# Shaping a minibinder for ribonuclease P protein

The binder covers a stretch of the ribonuclease P protein component from Bacteroidota that spans strands, loops and a helix, with exposed tyrosines flanked by lysines and arginines. Nothing here comes from experiment: all structures and binding effects are computational predictions.

Target: MERPLSAVPDQQFPKRERLTSKKKIEELFKKGSSVYLYPFRLQYLPGPPADDARPEVLFSVSKRYFKRAVDRNLIRRRLREAYRTSRAELLGGVPPAKLPACVAFVYTAKEPLAFDLLKKKLILVWQRMLLQEEPPKSSSK

Starting binder, 94 residues: QKLSDEEKVQKFVDRYLEKVPGMSKKEANMYGNAMFGFFEYLFEKGELDEFIAKVKENGPEEAVEELMEVTGMSEEEAREAVKGFDPELLEELQ

Structure prediction before any mutation:
Amino acid sequence: MERPLSAVPDQQFPKRERLTSKKKIEELFKKGSSVYLYPFRLQYLPGPPADDARPEVLFSVSKRYFKRAVDRNLIRRRLREAYRTSRAELLGGVPPAKLPACVAFVYTAKEPLAFDLLKKKLILVWQRMLLQEEPPKSSSK
Amino acid sequence: QKLSDEEKVQKFVDRYLEKVPGMSKKEANMYGNAMFGFFEYLFEKGELDEFIAKVKENGPEEAVEELMEVTGMSEEEAREAVKGFDPELLEELQ
Repeated sequence: MERPLSAVPDQQFPKRERLTSKKKIEELFKKGSSVYLYPFRLQYLPGPPADDARPEVLFSVSKRYFKRAVDRNLIRRRLREAYRTSRAELLGGVPPAKLPACVAFVYTAKEPLAFDLLKKKLILVWQRMLLQEEPPKSSSK
Repeated sequence: QKLSDEEKVQKFVDRYLEKVPGMSKKEANMYGNAMFGFFEYLFEKGELDEFIAKVKENGPEEAVEELMEVTGMSEEEAREAVKGFDPELLEELQ
């Protein structure tokens, strides 16, 4: 099983970028901010990230719509791939002070969506998150 | 006249602050972002005109269940969100 991007997602996703702390996940969903762009709800806590200017990230897929674990794992793998292949674009030109400390991508669709669409929407919802955190009218951009 | 996504979100936010007494800026920002996401969803599906007509005829409570499904908000949040719903704004942003 030598397909590097789909067979072993954890090996391609550094531990420091994985949001795994139960306490932090609780805080994220209880006190975090939300932005929405179908098929994503992006839940996040303000930054900066703790180290290496990289947010900790979690990908969540509902058991309500996807009863078989194989279906959920496929979707999570595609979300991780969309994130990894977009990372340069998501982080590029963004000062660490403006990045979130952690983010959950919550997948809200009832069916799997095409990879190119997921990647496009992931980039757009991320940009929406960054704009929500900007102070009003202090910069021209 | 083409508005940016940020400008469209702000229009929803301002409408919530105008129409829903006591709504905080933080709440209006949350609901405005969610409503823009919902608007985009309906527009991309080609369902926006039908949705506007349904809400004008039957009231905004018609949107609660679909809003929950599209945005992932709770029923309580969706019922609050529809209090600031304005079909004329959806027509304007189209």

Every change is made in the binder. Each variant is built on and compared with the current lead, initially the starting design.

## Variant 1

Glu6, in helix 1, grazes target Leu131, and loop residue Gly72 makes a backbone hydrogen bond to target Arg41. What happens with lysine in place of Glu6 and leucine in place of Gly72?

Prediction: The model finds binding far more likely, and this becomes the current lead. The binder shifts, Leu72 rests against target Tyr65 and Thr108, and binder Asn33 gains contacts with target Ser34 and Tyr36. Added nonpolar packing may outweigh Lys6 sitting near the like-charged target Arg128, though neither change is tested alone.

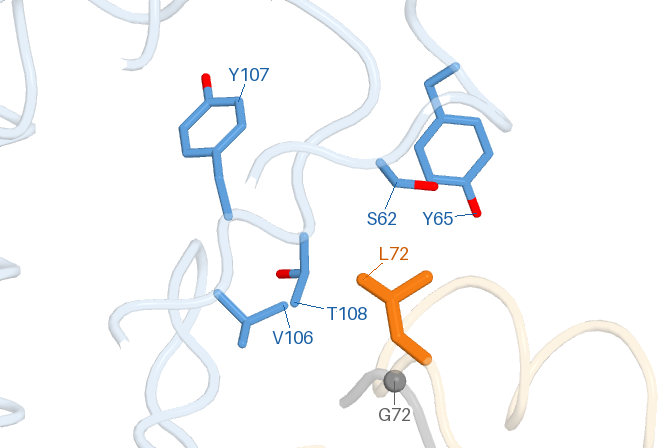
Leucine in place of Gly72 near target Tyr65 and Thr108, with old side chains gray, new ones orange and target residues blue. Each close-up shows one of several predicted models, with close polar atoms joined by dashes; the text goes by what most predictions agree on, which may be fewer bonds.

## Variant 2

In helix 2, Ala34 touches target Tyr36 and Glu40 forms a salt bridge with target Arg128. What about glycine in place of Ala34 and alanine in place of Glu40?

Prediction: Binding becomes far less likely, by the model, which cannot place the binder reliably. Alanine cannot pair with arginine, and glycine may loosen the helix.

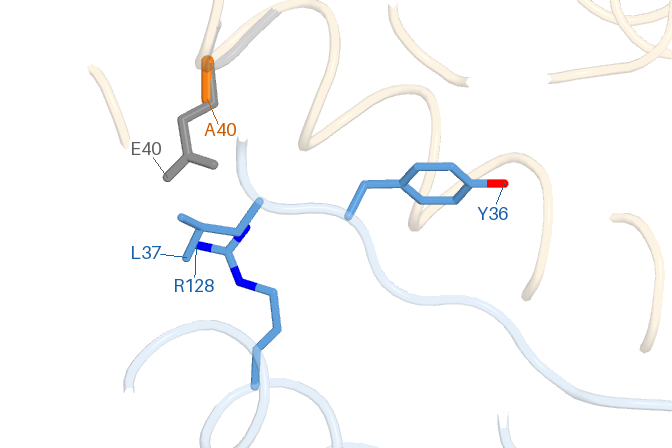
Alanine in place of Glu40, with target Tyr36, Leu37 and Arg128.

## Variant 3

Glu44 in helix 2 pairs with target Lys121, Glu65 in helix 4 has no lasting partner, and Leu72 touches target Tyr65 and Thr108. How do lysine in place of Glu44, leucine in place of Glu65 and proline in place of Leu72 fare?

Prediction: This variant is far less likely to bind, and its modelled position is uncertain. Lys44 could repel target Lys121, while proline may distort the loop.

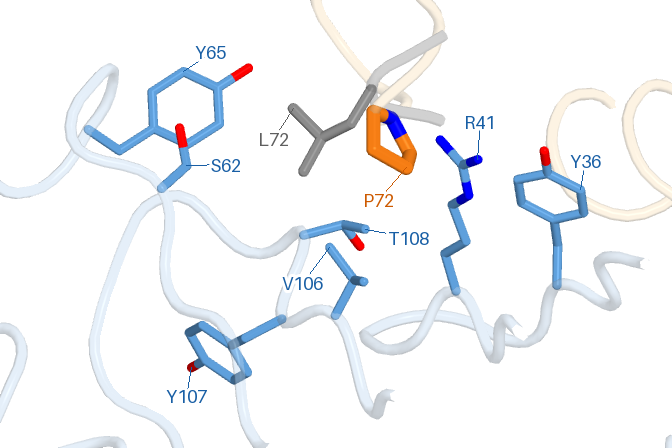
Proline in place of Leu72, near target Tyr65 and Thr108.

## Variant 4

Phe36 in helix 2 lies against target Arg128, while loop residue Met73 makes no regular contact. What follows from tyrosine in place of Phe36 and arginine in place of Met73?

Prediction: The modelled chance of binding falls sharply, with no dependable arrangement. The extra hydroxyl may fit poorly, or the added positive charge may disfavor this basic surface.

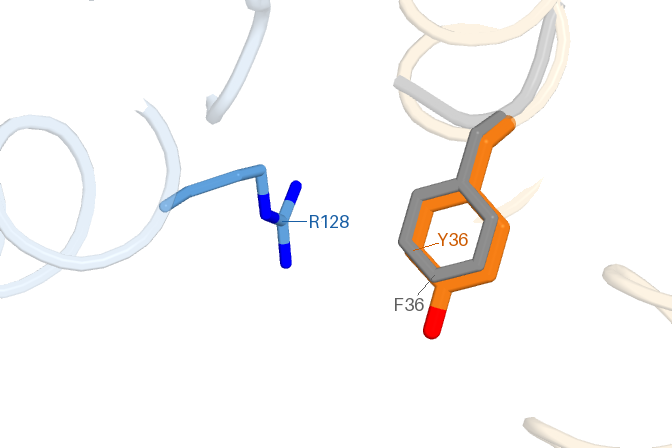
Tyrosine in place of Phe36, beside target Arg128.

## Variant 5

Glu69 in helix 4 touches and pairs with target Lys110, and Leu72 meets target Tyr65 and Thr108. What about aspartate in place of Glu69 and isoleucine in place of Leu72?

Prediction: By the model, binding is far less likely. Asp69 keeps target Lys110, adding a salt bridge to Arg64 and a hydrogen bond to Tyr65. Ile72 keeps target Thr108 and bonds through its backbone to Arg41, but loses Tyr65. That lost packing may matter, though the contacts do not clearly explain so large a drop.

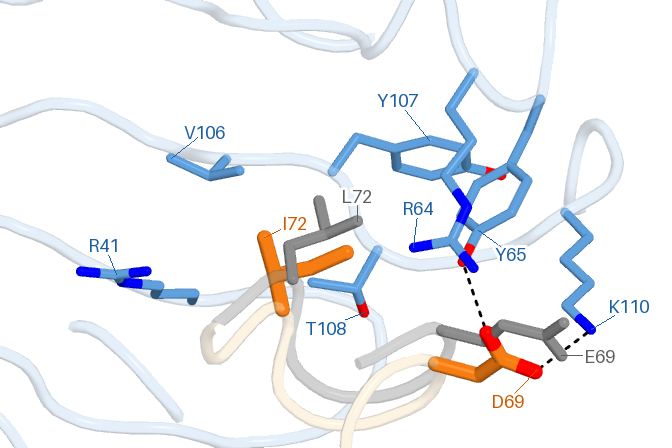
Aspartate in place of Glu69 and isoleucine in place of Leu72, with target Arg64, Tyr65, Thr108 and Lys110.

## Variant 6

Glu40 and Glu69 pair with target Arg128 and Lys110, respectively, and Leu72 rests on target Tyr65 and Thr108. What happens with aspartate in place of both glutamates and proline in place of Leu72?

Prediction: The model rates binding far less likely and settles on no clear placement. The shorter Asp40 may miss its partner, and proline again removes leucine's packing.

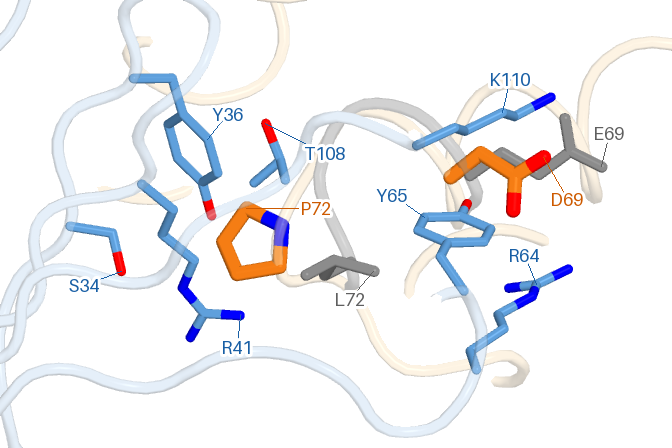
Aspartate in place of Glu69 and proline in place of Leu72, near target Tyr65, Thr108 and Lys110.

## Variant 7

In helix 2, Phe36 contacts target Arg128 and Tyr41 contacts target Tyr38. How do leucine in place of Phe36 and arginine in place of Tyr41 fare?

Prediction: Binding is far less likely in the model, and the docking is unresolved. Both aromatic rings are gone, probably costing broad, flat contact surfaces.

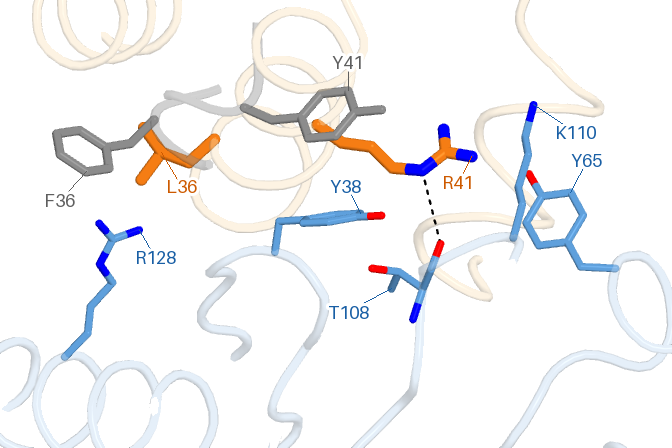
Arginine in place of Tyr41 and leucine in place of Phe36, with target Tyr38 and Arg128.

## Variant 8

Ala34 and helix 4's Thr71 both touch target Tyr36, while Phe43 in helix 2 has no consistent target contact. What about methionine in place of Ala34, alanine in place of Phe43 and tryptophan in place of Thr71?

Prediction: The variant is more likely to bind, by the model, and becomes the current lead with all three changes. Met34 keeps target Tyr36, Trp71 spreads across target Tyr36, Leu37 and Tyr38, and Ala43 still has no partner. Binder Asp5, Met68 and Val70 pick up target Arg128, Arg64 and Tyr38, respectively, while Asn33 loses its added contacts. Fuller coverage of the aromatic strand plausibly helps, but no single change can be credited.

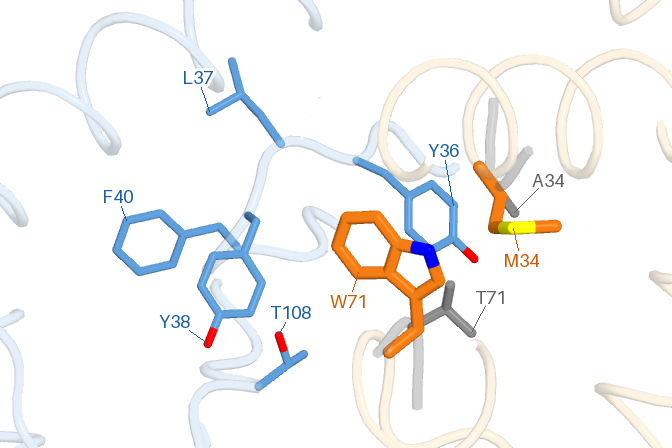
Tryptophan in place of Thr71 and methionine in place of Ala34, with target Tyr36, Leu37 and Tyr38.

## Variant 9

Tyr41 leans on target Tyr38, and Glu69 pairs with target Lys110 and bonds through its backbone to target Tyr65. What does lysine in place of both Tyr41 and Glu69 do?

Prediction: It makes binding far less likely, and the model yields no trustworthy complex. Lost ring packing and repulsion from target Lys110 are both plausible causes.

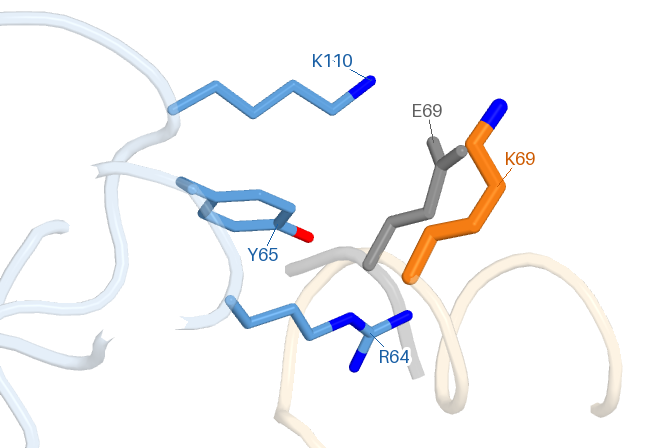
Lysine in place of Glu69, near target Arg64, Tyr65 and Lys110.

## Variant 10

Lys6 hydrogen-bonds to the backbone of target Glu134, while Asn29 in helix 2 has no stable partner. What happens with arginine in place of Lys6 and leucine in place of Asn29?

Prediction: The model judges binding more likely, making this the current lead. Arg6 bonds to the backbones of target Leu131 and Glu134, and Leu29 nestles against target Gln132. Arginine's forked tip can reach neighboring carbonyls, though either change could supply the gain.

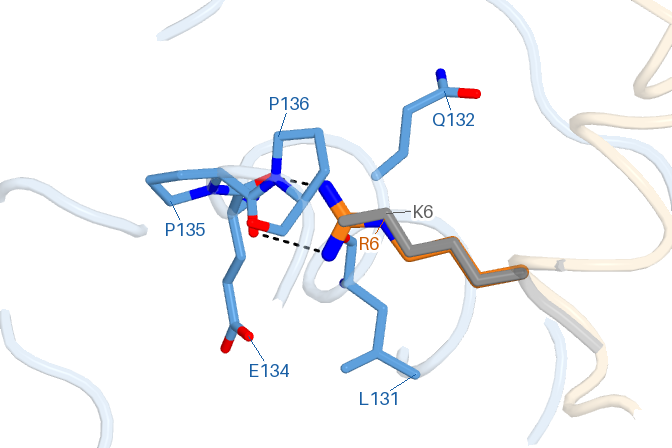
Arginine in place of Lys6, with target Leu131, Gln132 and Glu134.

## Variant 11

Arg6 holds the target backbone at Leu131 and Glu134, and Glu44 pairs with target Lys121. What about aspartate in place of Arg6 and tyrosine in place of Glu44?

Prediction: The computed likelihood of binding drops steeply. Neither new residue keeps a target contact, and the binder shifts. Binder Lys26 finds target Glu133 and Met30 meets target Ser34 and Tyr36, but these apparently cannot offset the lost bonds, which include Asp5's bridge to target Arg128.

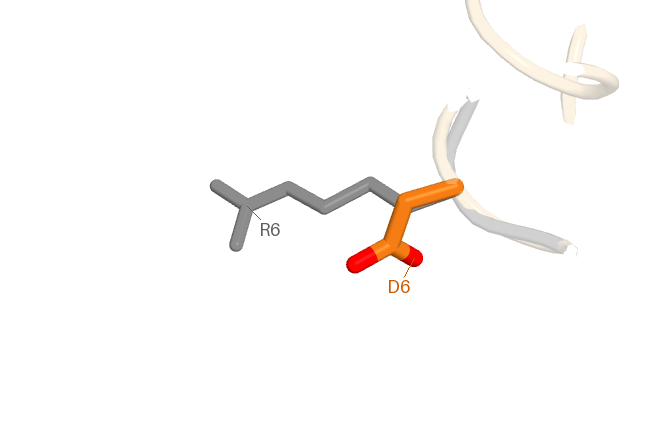
Aspartate in place of Arg6, with no target residue near enough to draw.

## Variant 12

Arg6 bonds to the target backbone, Met34 touches target Tyr36, and Trp71 covers target Tyr36 through Tyr38. How do glutamate in place of Arg6, alanine in place of Met34 and serine in place of Trp71 fare?

Prediction: This combination is far less likely to bind, with no reliable modelled position. Glutamate cannot donate arginine's hydrogen bonds, and the smaller side chains probably leave the strand exposed.

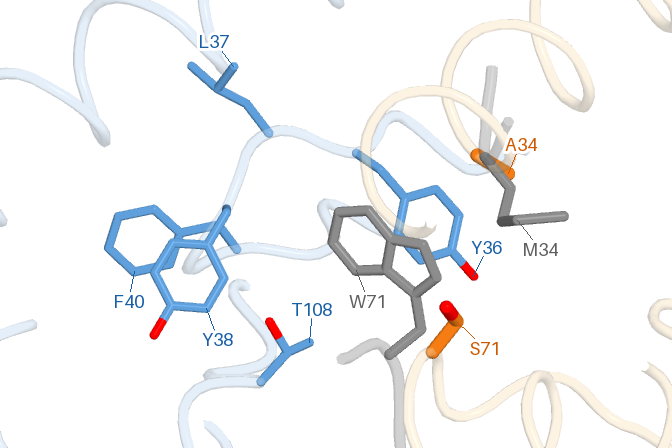
Serine in place of Trp71 and alanine in place of Met34, with target Tyr36, Leu37 and Tyr38.

## Variant 13

Asn33 in helix 2 touches target Val35 and hydrogen-bonds to target Gln132 and the Ser34 backbone, while Glu40 pairs with target Arg128. What follows from tyrosine in place of Asn33 and aspartate in place of Glu40?

Prediction: Far less likely to bind, says the model, which leaves the placement in doubt. Tyrosine may crowd a snug polar site, and aspartate may fall short of the arginine.

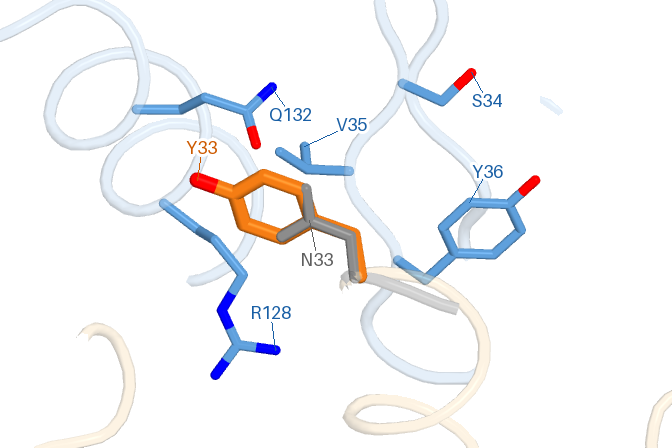
Tyrosine in place of Asn33, with target Ser34, Val35 and Gln132.

## Variant 14

Arg6 reaches the target backbone at Leu131 and Glu134, and Met34 rests on target Tyr36. What about asparagine in place of Arg6 and histidine in place of Met34?

Prediction: Modelled binding becomes much less likely, without a convincing complex. Asparagine may lack the reach, and histidine is stiffer and more polar than methionine.

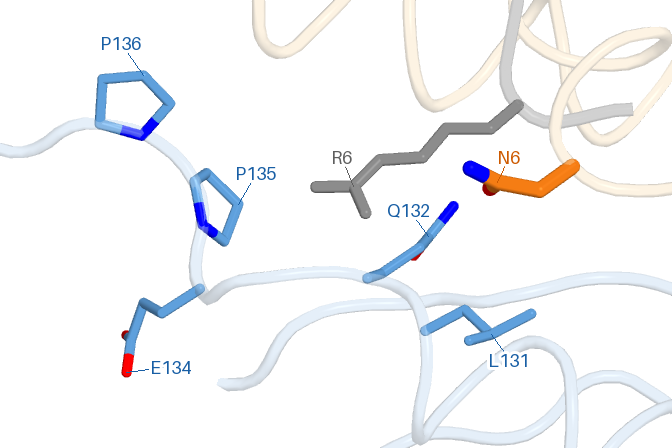
Asparagine in place of Arg6, with target Leu131 and Glu134.

## Variant 15

Gly37 in helix 2 skims target Tyr36, Glu69 pairs with target Lys110, and Trp71 covers the aromatic strand. What happens with tyrosine in place of Gly37, asparagine in place of Glu69 and glutamate in place of Trp71?

Prediction: The model considers binding far less likely and cannot fix an orientation. Crowding at position 37, the lost salt bridge and a charge against nonpolar surface could each contribute.

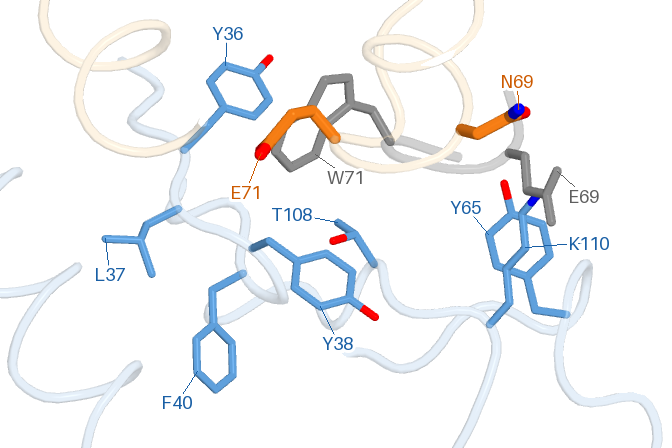
Glutamate in place of Trp71 and asparagine in place of Glu69, with target Tyr36, Tyr38 and Lys110.

## Variant 16

Gly37 lies just beside target Tyr36, and Trp71 spans target Tyr36 through Tyr38. How do leucine in place of Gly37 and isoleucine in place of Trp71 fare?

Prediction: The variant is far less likely to bind, by the model, and its position is unsettled. Leucine may not fit where glycine does, and isoleucine lacks tryptophan's breadth.

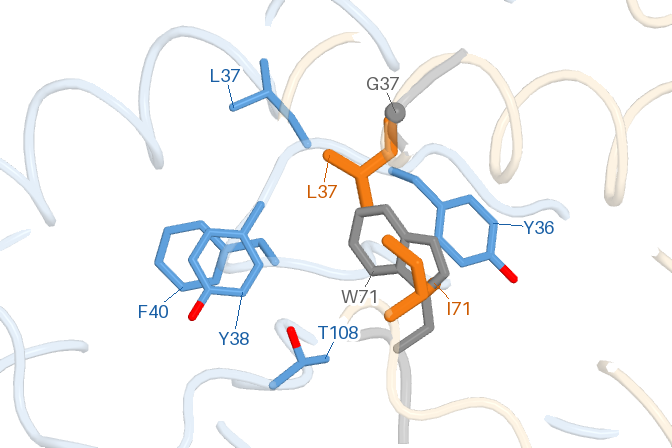
Isoleucine in place of Trp71 and leucine in place of Gly37, with target Tyr36, Leu37 and Tyr38.

## What this target wants

Variant 10 is the best overall, with a confidently modelled interface and a far higher predicted likelihood of binding than the start. It carries forward Arg6, Leu29, Met34, Ala43, Trp71 and Leu72.

Final binder: QKLSDREKVQKFVDRYLEKVPGMSKKEALMYGNMMFGFFEYLAEKGELDEFIAKVKENGPEEAVEELMEVWLMSEEEAREAVKGFDPELLEELQ

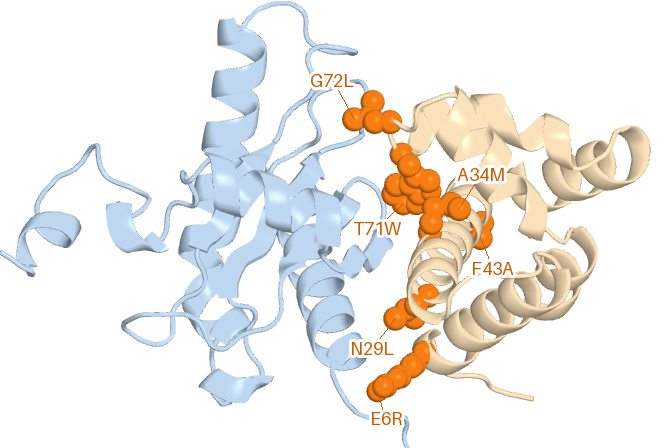
The final complex, with the target pale blue, the binder pale orange and side chains that differ from the start as orange spheres.

Since changes always come in groups, preferences at single positions are inferences. The predictions favor large nonpolar or aromatic side chains over the target's tyrosines: binder Met34 and Trp71 on Tyr36, Tyr41 and Trp71 on Tyr38, and Leu72 on Tyr65. Binder Phe36 and Leu29 add packing against target Arg128 and Gln132.

Around this patch, they favor acids facing the target's positive charges: binder Asp5 and Glu40 at Arg128, Glu44 at Lys121 and Glu69 at Lys110. A long hydrogen-bond donor suits binder position 6, and compact, polar asparagine suits position 33.

The predictions argue against shortening, neutralizing or reversing those glutamates, giving up the aromatic rings, adding bulk at binder Gly37, or putting proline or isoleucine at position 72.